The target is a GFA family protein from Paracoccaceae.

Target sequence: MAQGVEGRCLCGAITIEVGIHRAETGACHCARCRRWSGVALNVFTAAPDQVTVTGEVAIYESEIAERAFCPRCGTSLWLQNPGEDYEFMVGIFDGAKDYPLISEIYIDRAFASCRFAGEHTRSTQADYEAKHPHIAEVD

Starting binder sequence: QDRVVVYTGAEVAERRELKAAVEAGTVENLTPRQREYLIRRVRRRLRQRATLGDKDPKSPLARWYLENQ

A model of the two together, with the target as the first chain:
Amino acid sequence: MAQGVEGRCLCGAITIEVGIHRAETGACHCARCRRWSGVALNVFTAAPDQVTVTGEVAIYESEIAERAFCPRCGTSLWLQNPGEDYEFMVGIFDGAKDYPLISEIYIDRAFASCRFAGEHTRSTQADYEAKHPHIAEVD
Amino acid sequence: QDRVVVYTGAEVAERRELKAAVEAGTVENLTPRQREYLIRRVRRRLRQRATLGDKDPKSPLARWYLENQ
């Protein structure tokens, strides 16, 4: 478990303080994550009661999830299913520099240039969607 | 329908509690902004339940949704 990291958007208008959380990341190669992040999603998870956000945040609210970004500079901040844990873009938190990547999902959709190195679990679209049927209609 | 909405940090914090309160029947005196947000979130939750075969029109969440559209 890690304690206390601070993230910020590129322009600094938004800061995020995250309390206790697991110091590990997961990545997603699905089309939605790829388009939103520009490469692949790479995030760590935090419970809502550990999160303090300062500044005005734009949220793209879709049927599948909420995606938060800075309306001034465009920095992607987090993905969240409403009422569930935050999935924070690891790259905006300097204190997360040593978090290991422990899983990749939608690996069969990964662009060759965007695959992560190392040994960790990898799941295909089919494997992941078998466990999460409400997502299965999106690619 | 997809949209972009801007929230303050205080509003971000407030939203973590609203879904549970609706299911418990404890949400009262919603502002129009809170109501619009909850309608979208509750609609999404009901669609997820329906995908899993849980279609209960008499559930507290389903009844709240019908009353607040």

All structures and binding effects described here are predicted by computation, not measured.

The first mutant of the binder combines V4L and V6H, and predicted binding is reduced. In the starting design, both valines lie on the binder's strand, V4 against target Y60 and F69, and V6 against target E56 and A58. The mutant cannot be placed reliably on the target. Valine's β-branched side chain favors a strand, which may explain the loss, but the two effects cannot be separated. The starting sequence remains the working design.

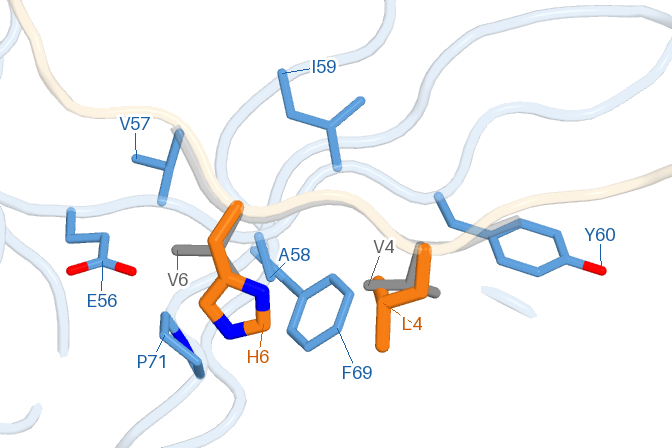
V4L and V6H near target E56, A58, Y60 and F69, with old side chains gray, new ones orange and target residues blue. Throughout, dashed lines are the polar contacts of just the one model drawn; the text counts only contacts that most of the models share.

Pairing R3S with V12R is predicted to be harmful. Binder R3, on the strand, forms a backbone hydrogen bond with target E61, while V12, in the first helix, rests on target W78. No dependable complex emerges. Removing a positive charge near a glutamate could be responsible, as could forcing one into a hydrophobic contact.

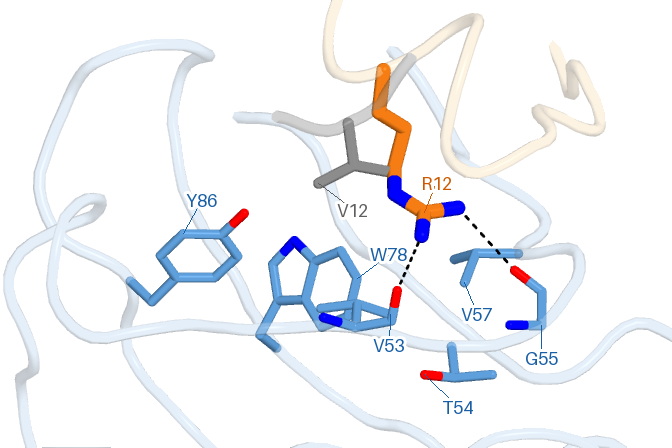
V12R beside target V53, V57, W78 and Y86.

T51A, in the binder's second helix, leaves predicted binding unchanged. Threonine only grazes target P133 and H134, whereas alanine settles against H134. Elsewhere, binder V12 loses its contact with target W78. The threonine hydroxyl seems dispensable, but the mutation is not kept at this step.

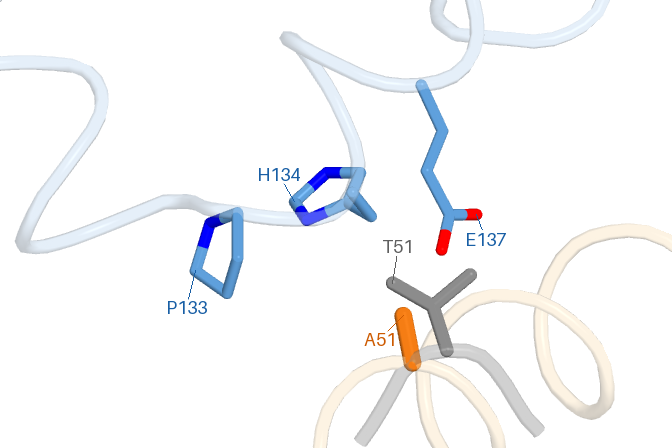
T51A with target P133, H134 and E137.

R3K together with Q48S is predicted to be harmless. Lysine preserves both the positive charge and the backbone bond to target E61, while the short serine in the second helix gives up most of glutamine's contact with target H134. Binder D2 gains a hydrogen bond to the backbone of target E63, but binder R43 loses its salt bridge to that residue and V12 leaves target W78. With no net gain, the working design stays the same.

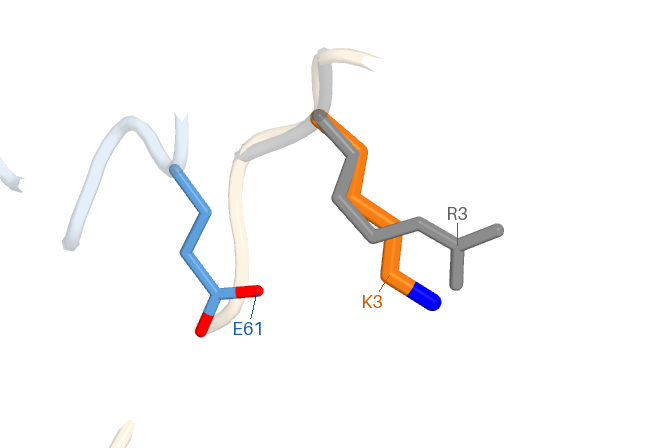
R3K next to target E61.

With R3H and R40E, predicted binding is reduced. Both arginines engage target E61, R3 through its backbone and R40 through a salt bridge from the second helix. The mutant's position on the target is uncertain. Glutamate at position 40 would plausibly repel E61, and the mostly neutral histidine would do little to compensate.

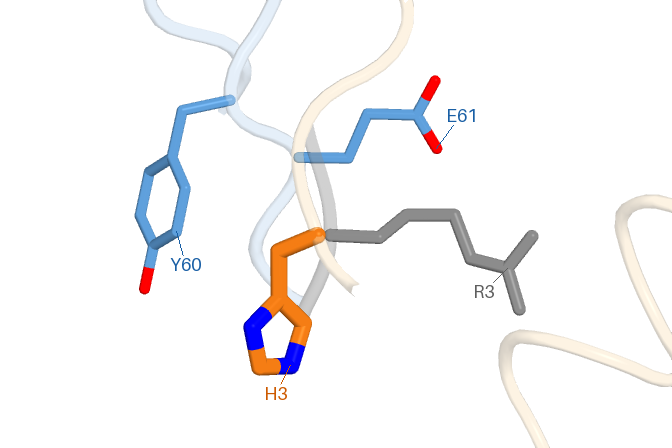
R3H alongside target Y60 and E61.

R3L alone is predicted to be harmful. Leucine could in principle make the same backbone bond to target E61, yet no well-defined complex results. The side chain therefore appears to matter, perhaps because arginine's charge complements this acidic part of the target.

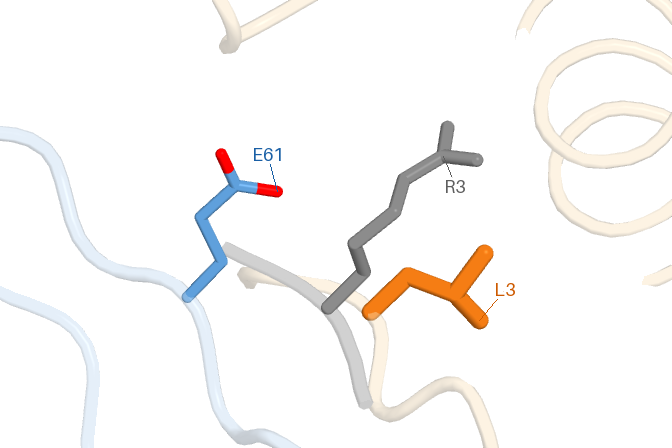
R3L near target E61.

G9S, in the first helix, reduces predicted binding. The glycine forms a backbone hydrogen bond with target G55, and the serine mutant has no reliable bound arrangement. Such a close approach may leave no room for a side chain, or may need a backbone shape that glycine adopts more easily.

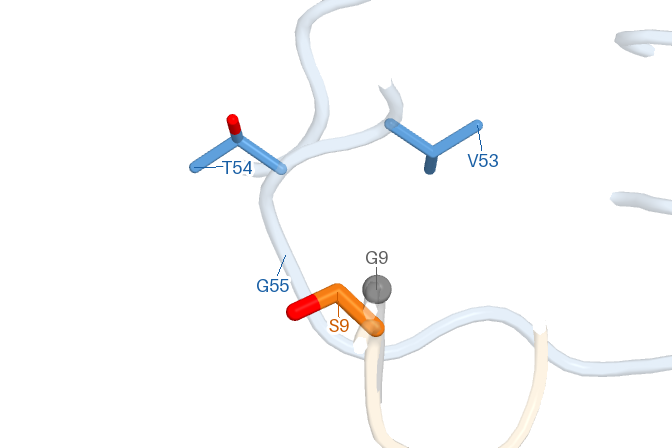
G9S beside target V53, T54 and G55.

Predicted binding is unchanged by L52I, in the second helix. Leucine lies against target P133, whereas isoleucine merely brushes target H134, and the salt bridge from binder R43 to target E63 disappears. Neither lost contact seems essential. The working design retains leucine.

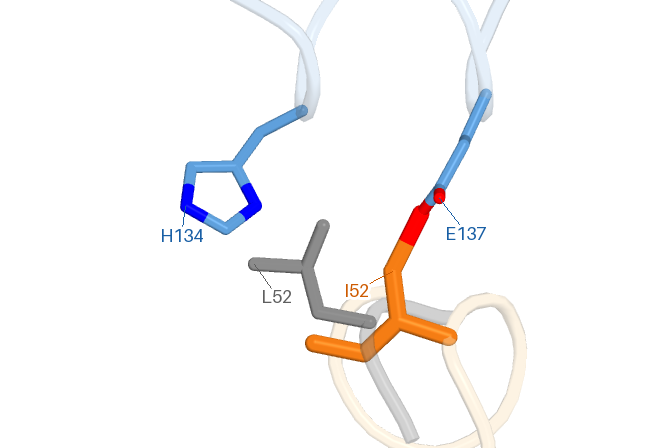
L52I near target H134 and E137, with the old binder superimposed on the new pose.

The single mutation R3W is predicted to be harmful. Where arginine pairs its backbone with target E61, tryptophan leaves the binder without a trustworthy placement. A large aromatic surface is apparently no better a substitute for positive charge than leucine.

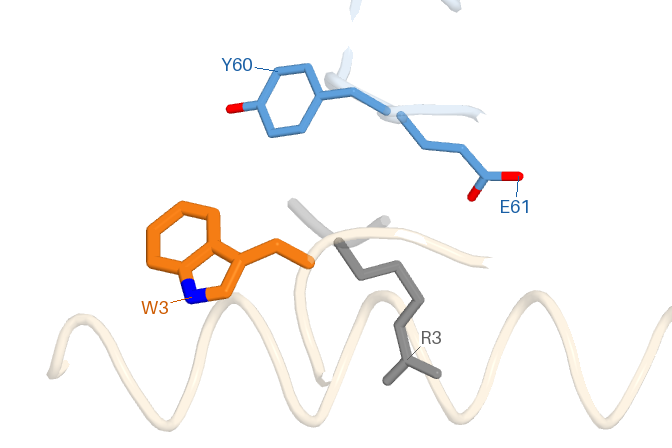
R3W with target Y60 and E61.

Combining Y37N and R41Q in the second helix reduces predicted binding. Binder Y37 makes only glancing contact with target E61, E66 and P82, while R41 leans on target P82. The new contacts cannot be assigned with confidence. Both replacements are smaller and may cover this loop less well, though either could account for the loss.

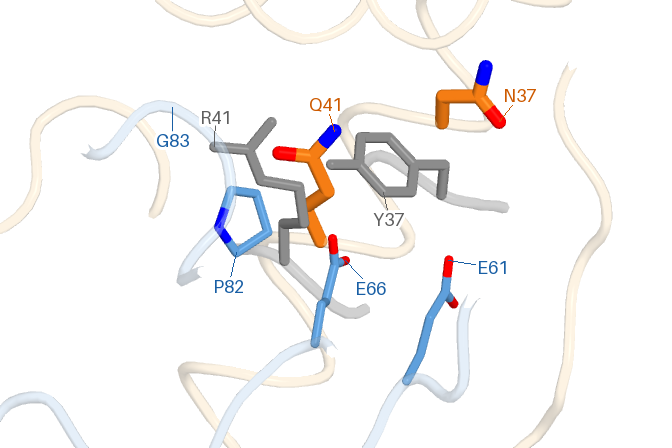
Y37N and R41Q around target E61, E66, P82 and G83.

The mutant carrying V6A and L52F has reduced predicted binding. Binder V6 ordinarily meets target E56 and A58, and L52 meets target P133, but this mutant yields no convincing complex. Alanine offers less surface and favors a strand less than valine does; a poor fit of the bulky phenylalanine is also possible.

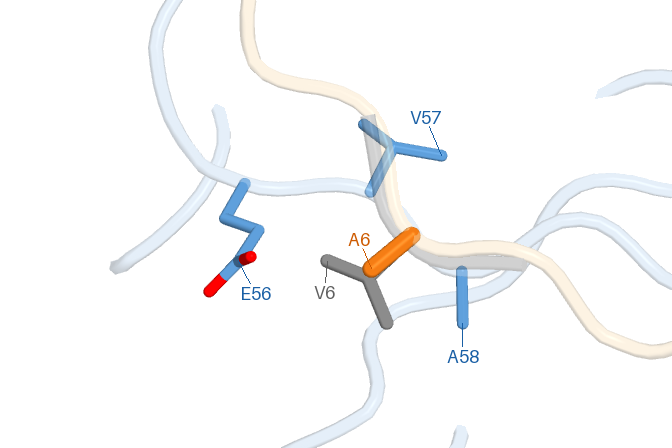
V6A opposite target E56, V57 and A58.

V6M with R16K is predicted to be harmful. The pair replaces the valine over target E56 and A58, along with a first-helix arginine that touches target P48 and hydrogen-bonds to its backbone. How the mutant would sit is unclear. Each replacement of V6 removes β-branching, a possible common cause, but none is tested alone.

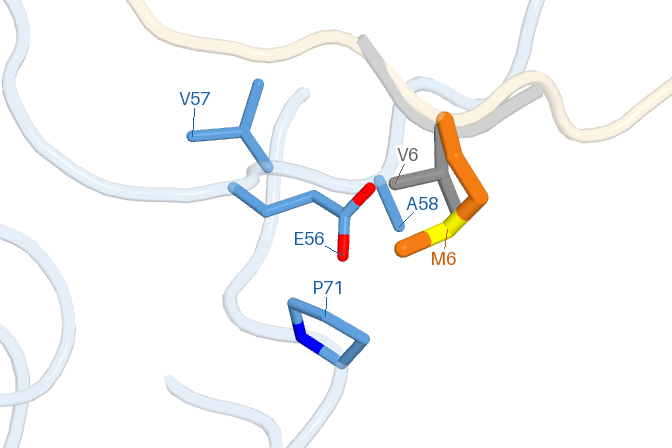
V6M near target E56, A58 and P71.

Y7V, on the strand, is predicted to be helpful. Valine keeps the backbone bond to target V57 and the packing against target I59, but gives up tyrosine's hydrogen bond to target E61. That glutamate now forms a salt bridge with binder R15 and packs against binder R3. Binder T51 also meets target H134, while V6 and V12 lose contact with target E56 and W78, respectively. Valine may steady the strand while clearing room for a charged partner at E61. This mutant becomes the working design.

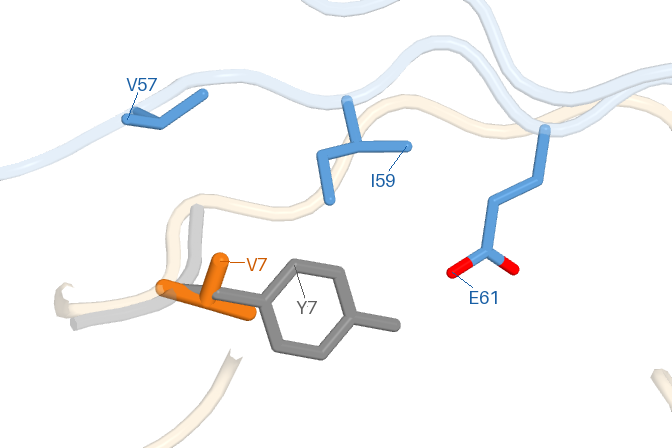
Y7V with target V57, I59 and E61.

Adding R3L and V12I reduces predicted binding. Binder V12 scarcely reaches the target in the working design, whereas isoleucine nestles among target V53, V57 and W78. Leucine keeps the backbone bond to target E61 but loses arginine's packing there. Given its earlier result alone, R3L is the likelier cause, and the value of V12I remains unknown. Neither is kept.

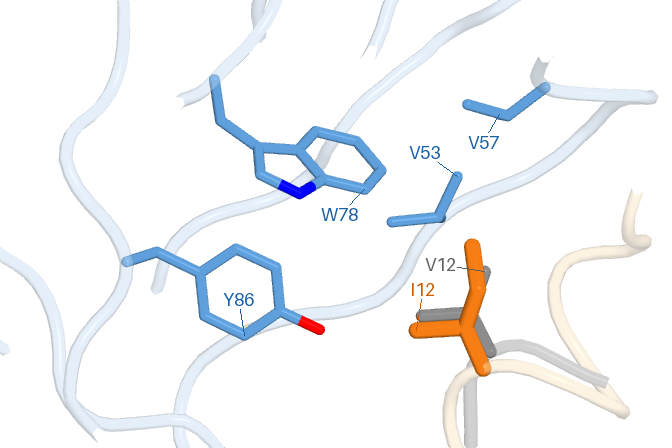
V12I among target V53, V57, W78 and Y86.

With K19N and T51A, predicted binding is improved. In the first helix, lysine only skims target Q80, whereas the shorter asparagine fits against target P82 and G83. Alanine maintains the contact with target H134. Binder R45 gains a salt bridge to target E84, and binder Q48 trades H134 for hydrogen bonds to target N81 and the E63 backbone. The earlier neutrality of T51A points toward K19N, although that test used a different background. Both mutations enter the working design.

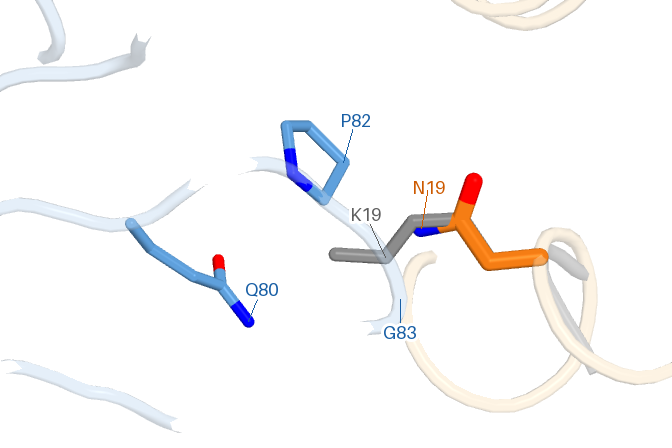
K19N beside target Q80, P82 and G83.

R3Y plus N19V is predicted to be very harmful. Tyrosine retains the backbone bond and packing with target E61, but carries no charge. Valine leaves target P82 and G83 and hardly reaches target E84. Binder R41 also loses target P82, and Q48 exchanges its new hydrogen bonds for contact with target H134. Lost charge and a looser fit at the P82 loop may both contribute, and the pair is discarded.

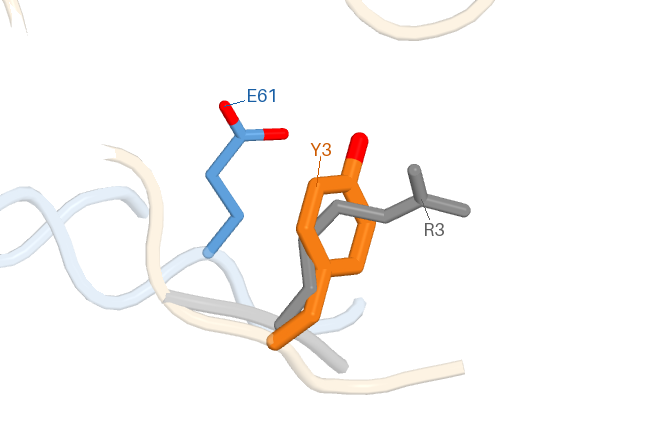
R3Y next to target E61.

R16Q and R41Y together greatly improve predicted binding. Glutamine gives up arginine's hydrogen bond to the backbone of target P48 but still touches that proline, packs against target Y86, and hydrogen-bonds to target Q80 and Y86. Tyrosine keeps the contact with target P82 and adds a hydrogen bond to the backbone of target G83. Binder V12 regains target W78, although the R45 salt bridge and the earlier Q48 hydrogen bonds are lost. An amide can both donate and accept hydrogen bonds, and aromatic rings sit well on proline, so either mutation could drive the gain. Both are kept.

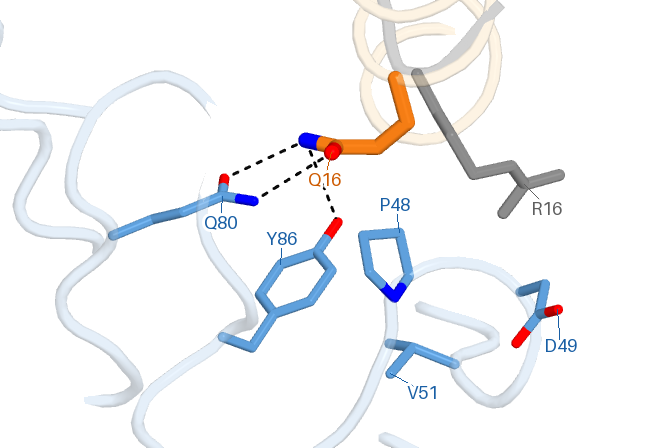
R16Q with target P48, Q80 and Y86.

The best design overall carries Y7V, R16Q, K19N, R41Y and T51A. Its interface is modelled with confidence, and its predicted binding is greatly improved over the start.

Final binder sequence: QDRVVVVTGAEVAERQELNAAVEAGTVENLTPRQREYLIRYVRRRLRQRAALGDKDPKSPLARWYLENQ

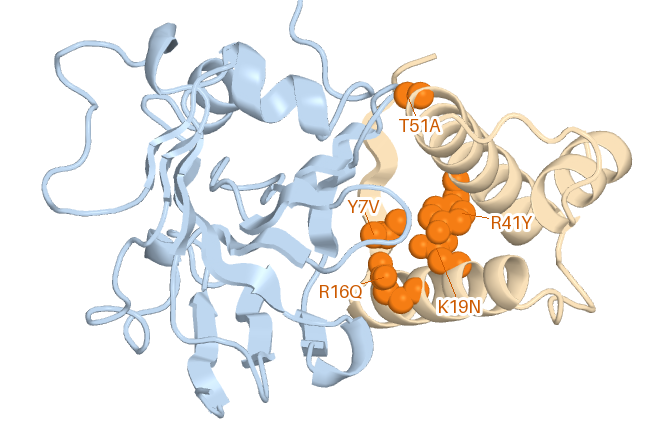
The whole final complex, with the target pale blue, the binder pale orange and side chains that differ from the start as orange spheres.

The predictions favor a binder whose strand, at positions 3 to 7, pairs with the backbone of target V57, I59 and E61. They favor valine at binder positions 4, 6 and 7, glycine at 9, and arginine or lysine at 3. Arginines at 15, 40, 44 and 47 complement target E61, E63 and E66, and a hydrophobic residue at 12 meets target W78. On the evidence of paired mutations, glutamine at 16 suits target Q80 and Y86, while asparagine at 19 and tyrosine at 41 suit the target's P82 loop, though N19 makes no clear contact in the final complex. Binder positions 48, 51 and 52 tolerate modest changes.

The predictions most directly disfavor an uncharged residue at binder position 3 and serine at 9. Less certainly, they argue against replacing the valines at 4 and 6, placing a charge at 12, or setting an acidic residue at 40 opposite target E61.